Mutating a minibinder against a bacterial DUF7508 domain-containing protein

The target is a bacterial DUF7508 domain-containing protein, with this sequence: MAVRLEKSWIDLNISNVAKVAGHLGVYELANKNGEIVYIGVADATSNFGLREKLERELQHPRFGACRFRVEINMAYRTRHTELLQVYLYDQNKLPVGNEDTNPKTLGRLRPGGSIGQS

The starting design is a minibinder of 94 residues: SSEKKLKKLAKKLDKKLKGMTFKEVEKILKKEGLEISSYSEPDDPPKKVKIEMVIEVGNRYISVLFNRKGKVFKVFAMEDNVKKYLKQLKKYGQ

All structures and effects on binding described here are computed by a prediction model, and none has been measured in the laboratory.

The first step, S38A, is predicted to be neutral. S38 sits on the binder's first strand, where it hydrogen bonds to the backbone of target I72 and rests against target N73. Alanine gives up those contacts and leans on target E71. Binder S37 also loses its hydrogen bond to the target's I72 backbone, while binder F22 and Y39 reach target I115, and Y39 meets target M1 as well. The gains may roughly offset the losses. The starting design remains the running best.

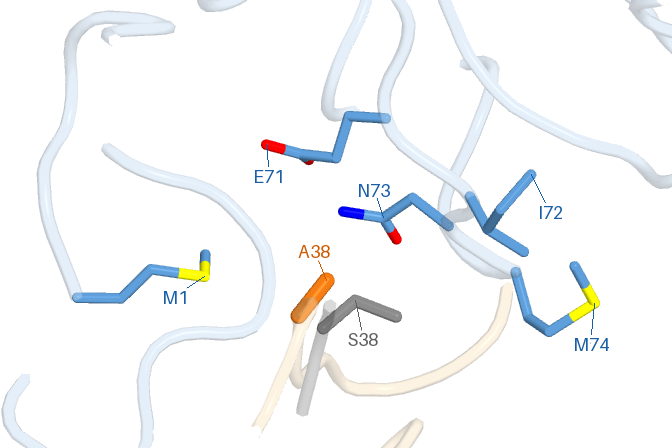
Binder mutation S38A, with the old side chain in gray, the new one in orange, and target M1, E71, I72, N73 and M74 in blue. Each close-up shows one of several predicted models, with close polar atoms joined by dashes; the text goes by what most predictions agree on, which may be fewer bonds.

Next, D80M comes out far behind in the prediction. In the running best, this binder loop aspartate hydrogen bonds to the backbone of target G22 and forms a salt bridge with target R51. With methionine there, the binder cannot be placed reliably on the target, so there are no new contacts to inspect. The cause could be the missing polar contacts, the longer hydrophobic side chain in a polar spot, or both. The mutation is dropped.

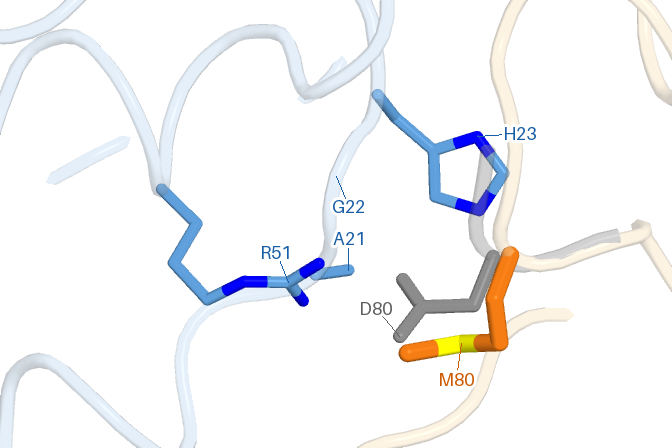
Binder mutation D80M beside target A21, G22, H23 and R51.

K83E is predicted to be deleterious and is not kept. The lysine, on the binder's third helix, only grazes target A44, S46 and N47, and the glutamate retains just a faint contact with N47. This target loop may prefer a positive neighbor to a negative one, but such light contacts do not really explain the result.

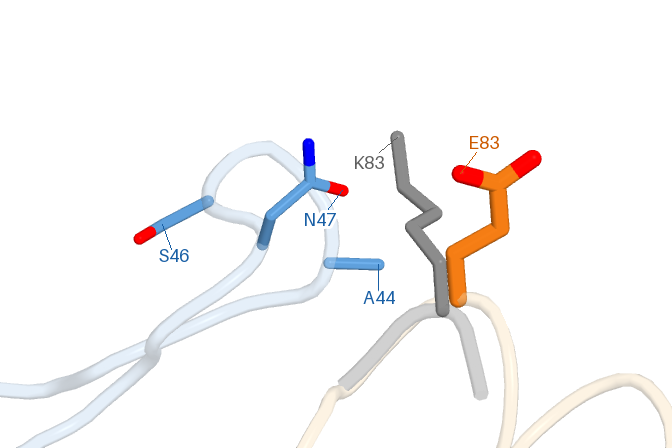
Binder mutation K83E with target A44, S46 and N47.

With M78I, the design falls behind the running best in the prediction. Both side chains lie against target H23 from a binder loop. Elsewhere, binder Y85 gains a contact with target L24, and binder S37 loses its hydrogen bond to the target's I72 backbone. Flexible methionine may fit the histidine ring better than a beta-branched residue does, though the contacts show no clear local defect. Methionine stays.

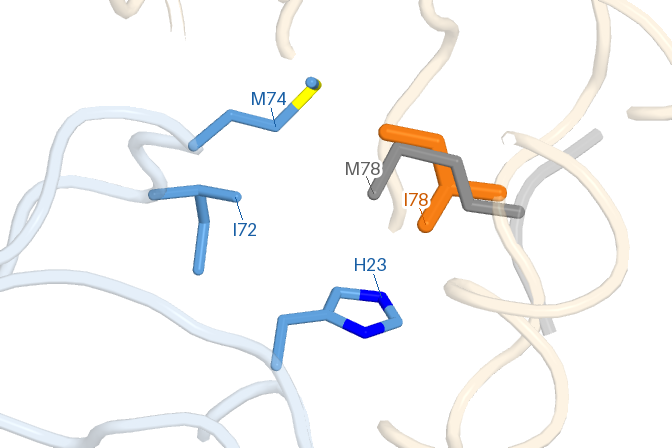
Binder mutation M78I near target H23, I72 and M74.

The pair D44P+D80A is predicted to be strongly deleterious. Both binder loop aspartates form salt bridges in the running best, D44 with target R77 and D80 with target R51, and D80 also bonds to the backbone of target G22. The double mutant has no trustworthy docked structure. It removes negative charge opposite these arginines, and proline also restricts the loop backbone, so the damage cannot be assigned to either mutation. Neither is carried forward.

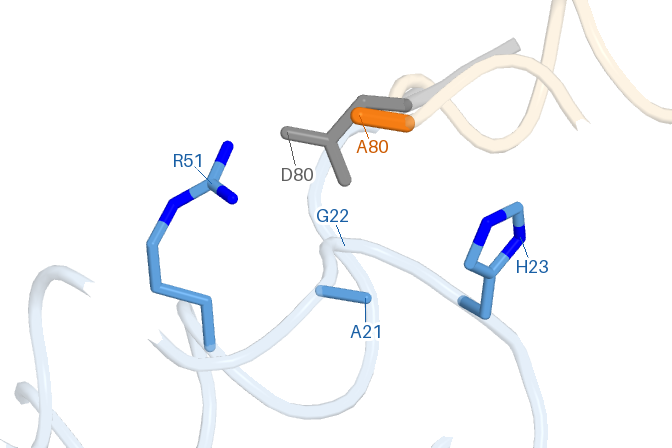
Binder mutation D80A with target A21, G22, H23 and R51.

P42L+V82I also lands far behind in the prediction and is discarded. Binder P42, in a loop, rests on target M74. Binder V82, on the third helix, nestles against target H23, L24 and N47, while its main chain hydrogen bonds to the main chains of target G22 and N47. The mutant's position on the target is too uncertain to interpret. Isoleucine might crowd this close backbone approach, or losing proline might loosen the loop, and the step cannot tell these apart.

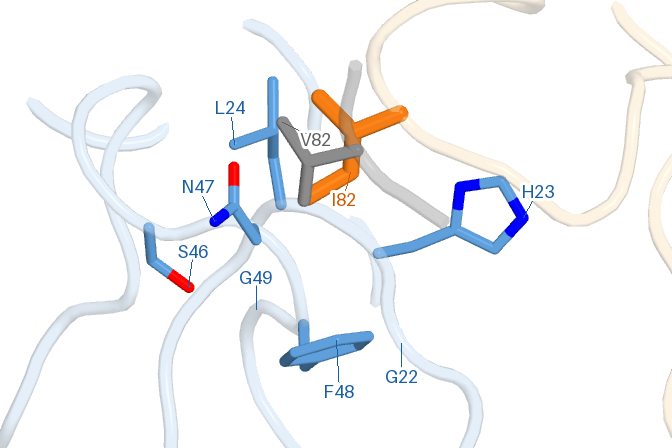
Binder mutation V82I among target G22, H23, L24 and S46 through G49.

For S40H+V82S, the predicted effect is deleterious. On the binder's first strand, H40 keeps the serine's hydrogen bond to target N73 and adds packing against target N73 and A75. Binder S82 preserves the valine's main-chain bonds and adds hydrogen bonds to the backbone of target S46 and N47, but of its packing partners only target L24 remains. Binder L86 now reaches that leucine too, and binder S37 loses its bond to target I72. The new polar contacts may be a poor exchange for valine's snug fit, although the histidine could equally be responsible. The running best is unchanged.

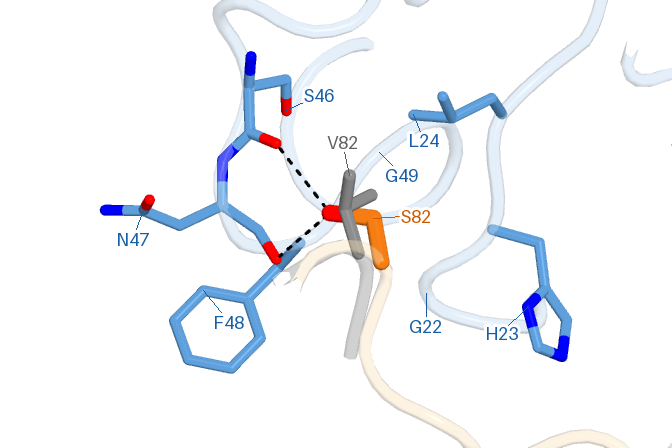
Binder mutation V82S with target G22, H23, L24 and S46 through G49.

S40I, on its own, comes out behind in the prediction. Isoleucine touches target A75 but cannot make the serine's hydrogen bond to target N73. The neighbors loosen as well: binder S37 and V54 lose their contacts with target I72, and binder S38 no longer packs against N73. A bulky, branched residue seems to disturb how this strand lies on the target, and it is not retained.

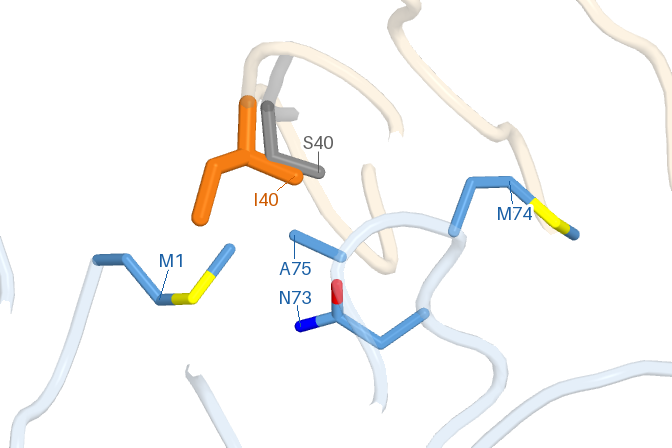
Binder mutation S40I alongside target M1, N73, M74 and A75.

The combination S40D+Y61F is predicted to be deleterious, and both mutations are set aside. Binder D40 keeps the hydrogen bond to target N73 and touches target A75, but it brings a negative charge close to target E71. On the binder's third strand, F61 covers target A21, H23 and I72 just as the tyrosine does. The bond from binder S37 to target I72 disappears again. Charge repulsion is a plausible explanation, though a cost from removing the tyrosine hydroxyl cannot be excluded.

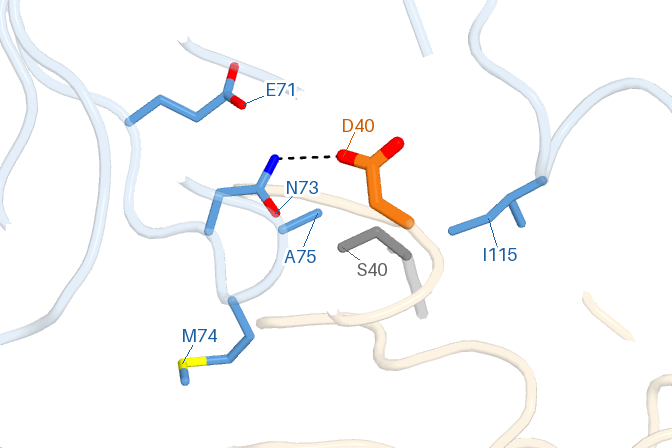
Binder mutation S40D with target E71, N73, M74, A75 and I115.

S40T likewise comes out behind in the prediction. Threonine has a hydroxyl, yet it fails to hydrogen bond to target N73 and instead packs against target A75. The salt bridge between binder E56 and target K7 is also lost. Taken together, the variants at binder position 40 suggest that contact with A75 does not pay for a larger side chain, and that serine suits the site by reaching N73 with little bulk. The starting design is still the running best.

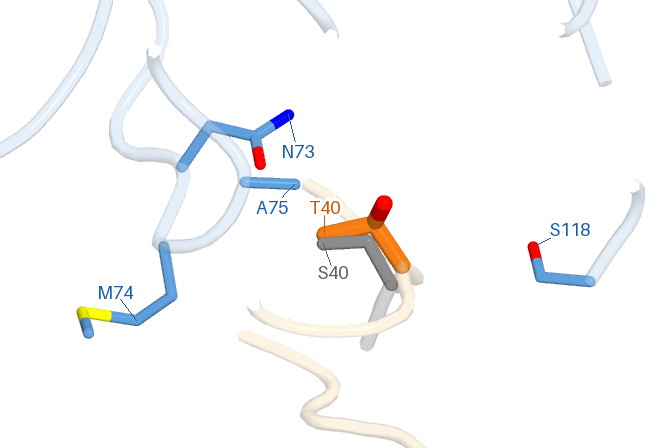
Binder mutation S40T near target N73, M74, A75 and S118.

E52N is predicted to be beneficial and becomes the running best. The glutamate, on the binder's second strand, lies against target M74, whereas the shorter asparagine only brushes it. The binder's first strand adjusts too: S37 trades its hydrogen bond to target I72 for one to target K7, S38 shifts its packing from target N73 to E71, and Y39 bonds to the backbone of target M1. Taking a charge away from a hydrophobic methionine is a reasonable source of the gain, although the rearranged strand contacts may contribute.

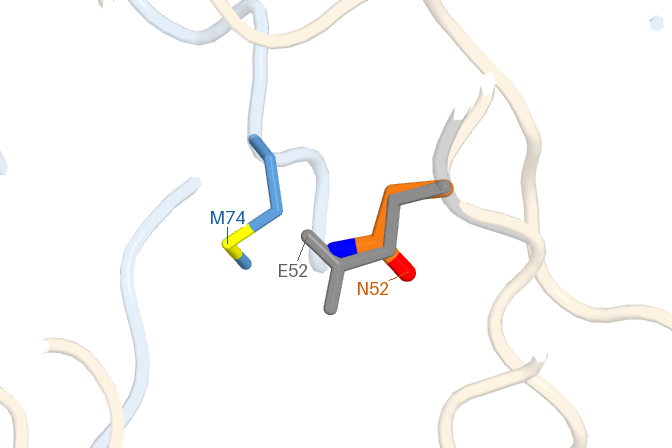
Binder mutation E52N next to target M74.

Made on that new background, Y39V+D43Q comes out behind in the prediction. Binder V39 abandons the tyrosine's contacts with target M1 and touches target I115 instead. The broader change is in the binder loop, where D43 pairs its main chain with target M74, packs against target A75 and R77, hydrogen bonds to target T78 and the backbone of Y76 and R77, and forms a salt bridge with that arginine. Glutamine keeps only the bond to T78. A short carboxylate is well suited to capping the exposed amides at the start of a helix, as here, so its loss is the likelier cause, though it is not tested alone. Both mutations are dropped.

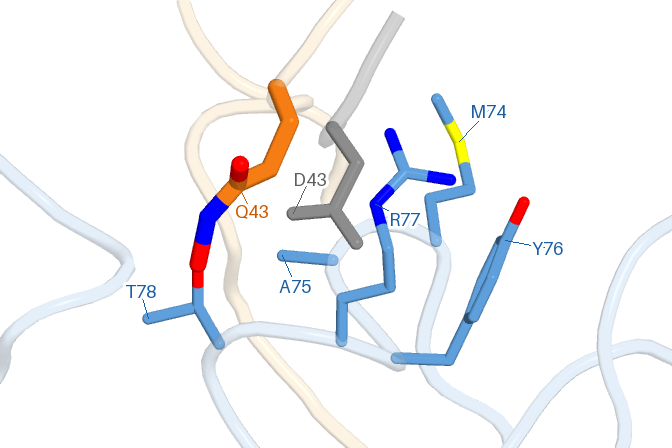
Binder mutation D43Q with target M74, A75, Y76, R77 and T78.

Y85F+L89Y comes out ahead in the prediction, and both mutations join E52N in the running best. They sit on the binder's third helix. F85 packs against target M74 as the tyrosine does, and Y89 just reaches that methionine, where leucine has no consistent target contact. Binder D43 gains packing against target Y76, binder N81 gains a hydrogen bond to the backbone of target N47, and binder S38 loses contact with target E71. The pair may give M74 a better-fitting aromatic surround, but neither mutation can claim the gain alone.

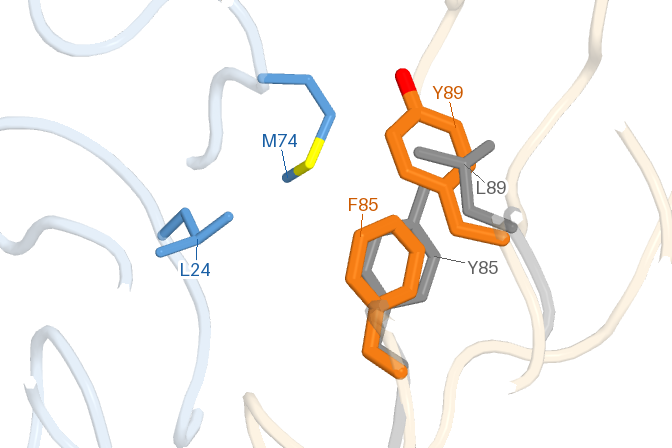
Binder mutations Y85F+L89Y with target L24 and M74.

S37E is predicted to be beneficial and is added to the running best. Going into this step, binder S37 once more hydrogen bonds to the backbone of target I72, a contact that comes and goes between models. Glutamate keeps that bond, packs against I72 and forms a salt bridge with target K7. Its length and charge probably let it reach the lysine while the first strand stays in place.

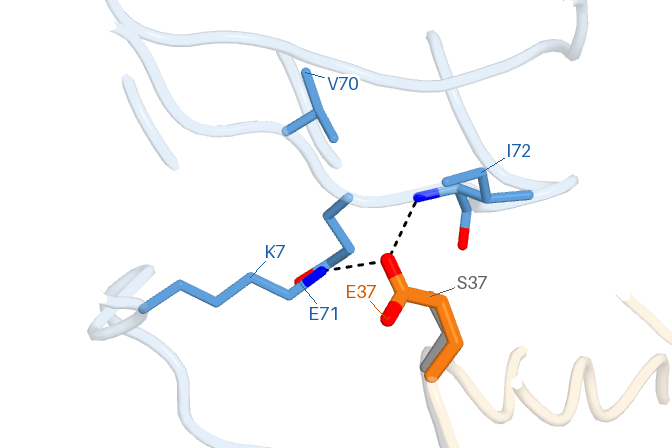
Binder mutation S37E beside target K7, V70, E71 and I72.

The prediction puts D43V+N81Y behind the running best, so the pair is not kept. Binder D43 is hydrogen bonded to the backbone of target M74, Y76, R77 and T78, and valine makes only glancing contacts in this region. In the other binder loop, Y81 exchanges the asparagine's hydrogen bond to target N47 for packing against target N47 and F48. Binder S38 and Y39 pick up contacts with target E71 and M1, respectively. The result again suggests that the helix cap matters, with the same caveat that a second mutation is present.

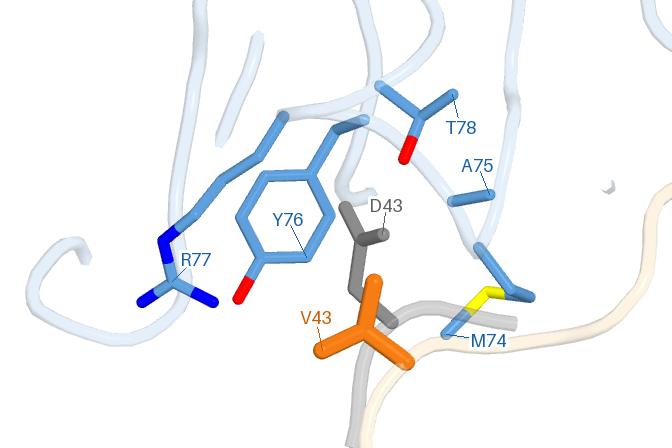
Binder mutation D43V with target M74 through T78.

D80N is predicted to be neutral, leaving the running best as it is. Binder N80 maintains the hydrogen bond to the backbone of target G22 but, being uncharged, loses the salt bridge to target R51. In this background, that salt bridge appears to contribute little.

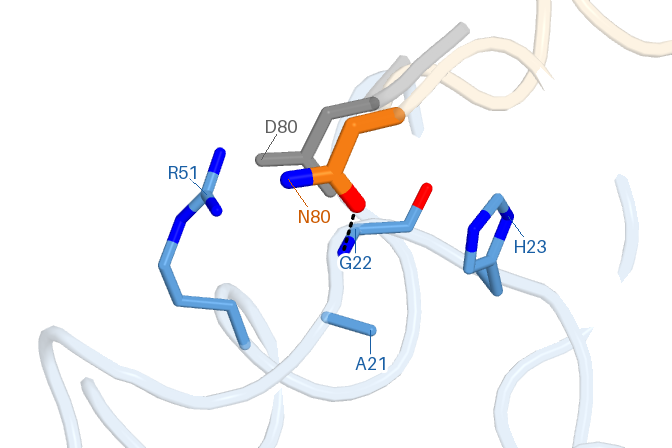
Binder mutation D80N near target A21, G22, H23 and R51.

D80A, now on its own, comes out about level in the prediction and is not adopted. Alanine loses both the hydrogen bond and the salt bridge, and merely skims target G22 and H23. Binder N81 and V82 also lose their hydrogen bonds to target N47. The aspartate is therefore dispensable here, despite the large setbacks with D80M and D44P+D80A. Those may reflect methionine's bulk and the accompanying proline, or the starting interface may depend on D80 more than the improved one does.

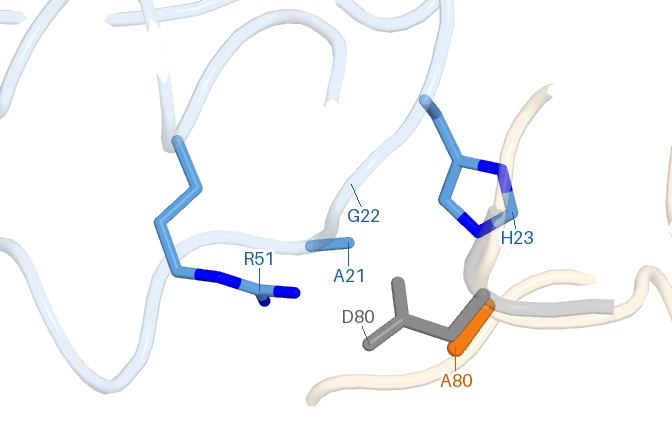
Binder mutation D80A alongside target A21, G22, H23 and R51.

S38F is predicted to be strongly deleterious and is rejected. The ring spreads over target I72, N73 and M74, but the serine's hydrogen bond to the I72 backbone is gone. Binder E37 loses both its hydrogen bond and its packing with target I72, and binder V54 loses contact with it too. Since alanine is tolerated at this position in the starting design, the likely problem is bulk that pries the strand away from the target.

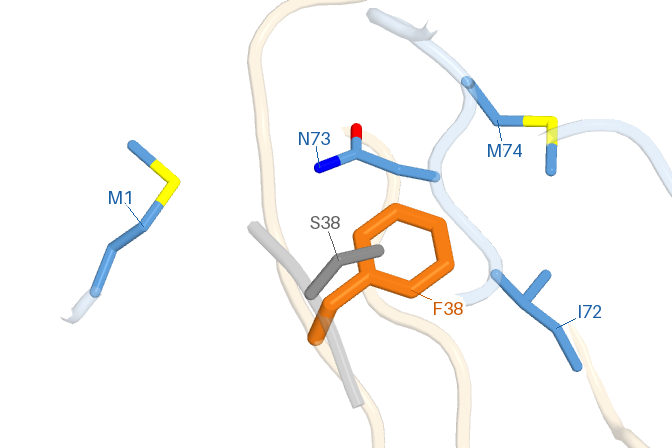
Binder mutation S38F with target M1, I72, N73 and M74.

The best design overall carries S37E+E52N+Y85F+L89Y. It comes out far ahead of the starting design in the prediction, and its interface is modelled with confidence.

Its sequence is: SSEKKLKKLAKKLDKKLKGMTFKEVEKILKKEGLEIESYSEPDDPPKKVKINMVIEVGNRYISVLFNRKGKVFKVFAMEDNVKKFLKQYKKYGQ

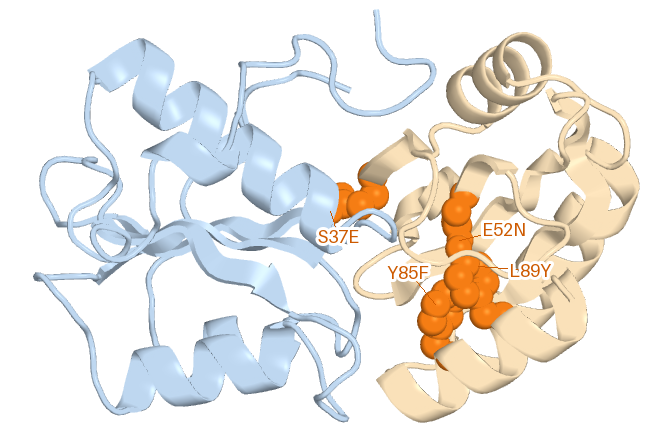
The whole final complex, with the target in pale blue, the binder in pale orange, and the side chains of S37E+E52N+Y85F+L89Y as orange spheres.

Against this target, the predictions favor a binder whose first strand lies close along target I72 and N73. That means glutamate at binder position 37 to reach target K7, a small residue at 38 and serine at 40. Binder V54 and Y61 cover target I72, and binder Y61 and M78 lie against target H23. Around target M74, the preference is for uncharged and aromatic neighbors, supplied by binder P42, N52 and the F85 and Y89 pair. Binder D43 appears to anchor the interface by capping the target helix that begins at Y76, while binder V82 fits between the target loops bearing G22 and N47, although the evidence for both comes from double mutants.

The predictions argue against bulk at binder positions 38 and 40, glutamate at 52 or 83, isoleucine at 78 and methionine at 80, even though position 80 accepts asparagine or alanine in the improved design. More generally, they disfavor added packing that comes at the expense of hydrogen bonds to the target's backbone.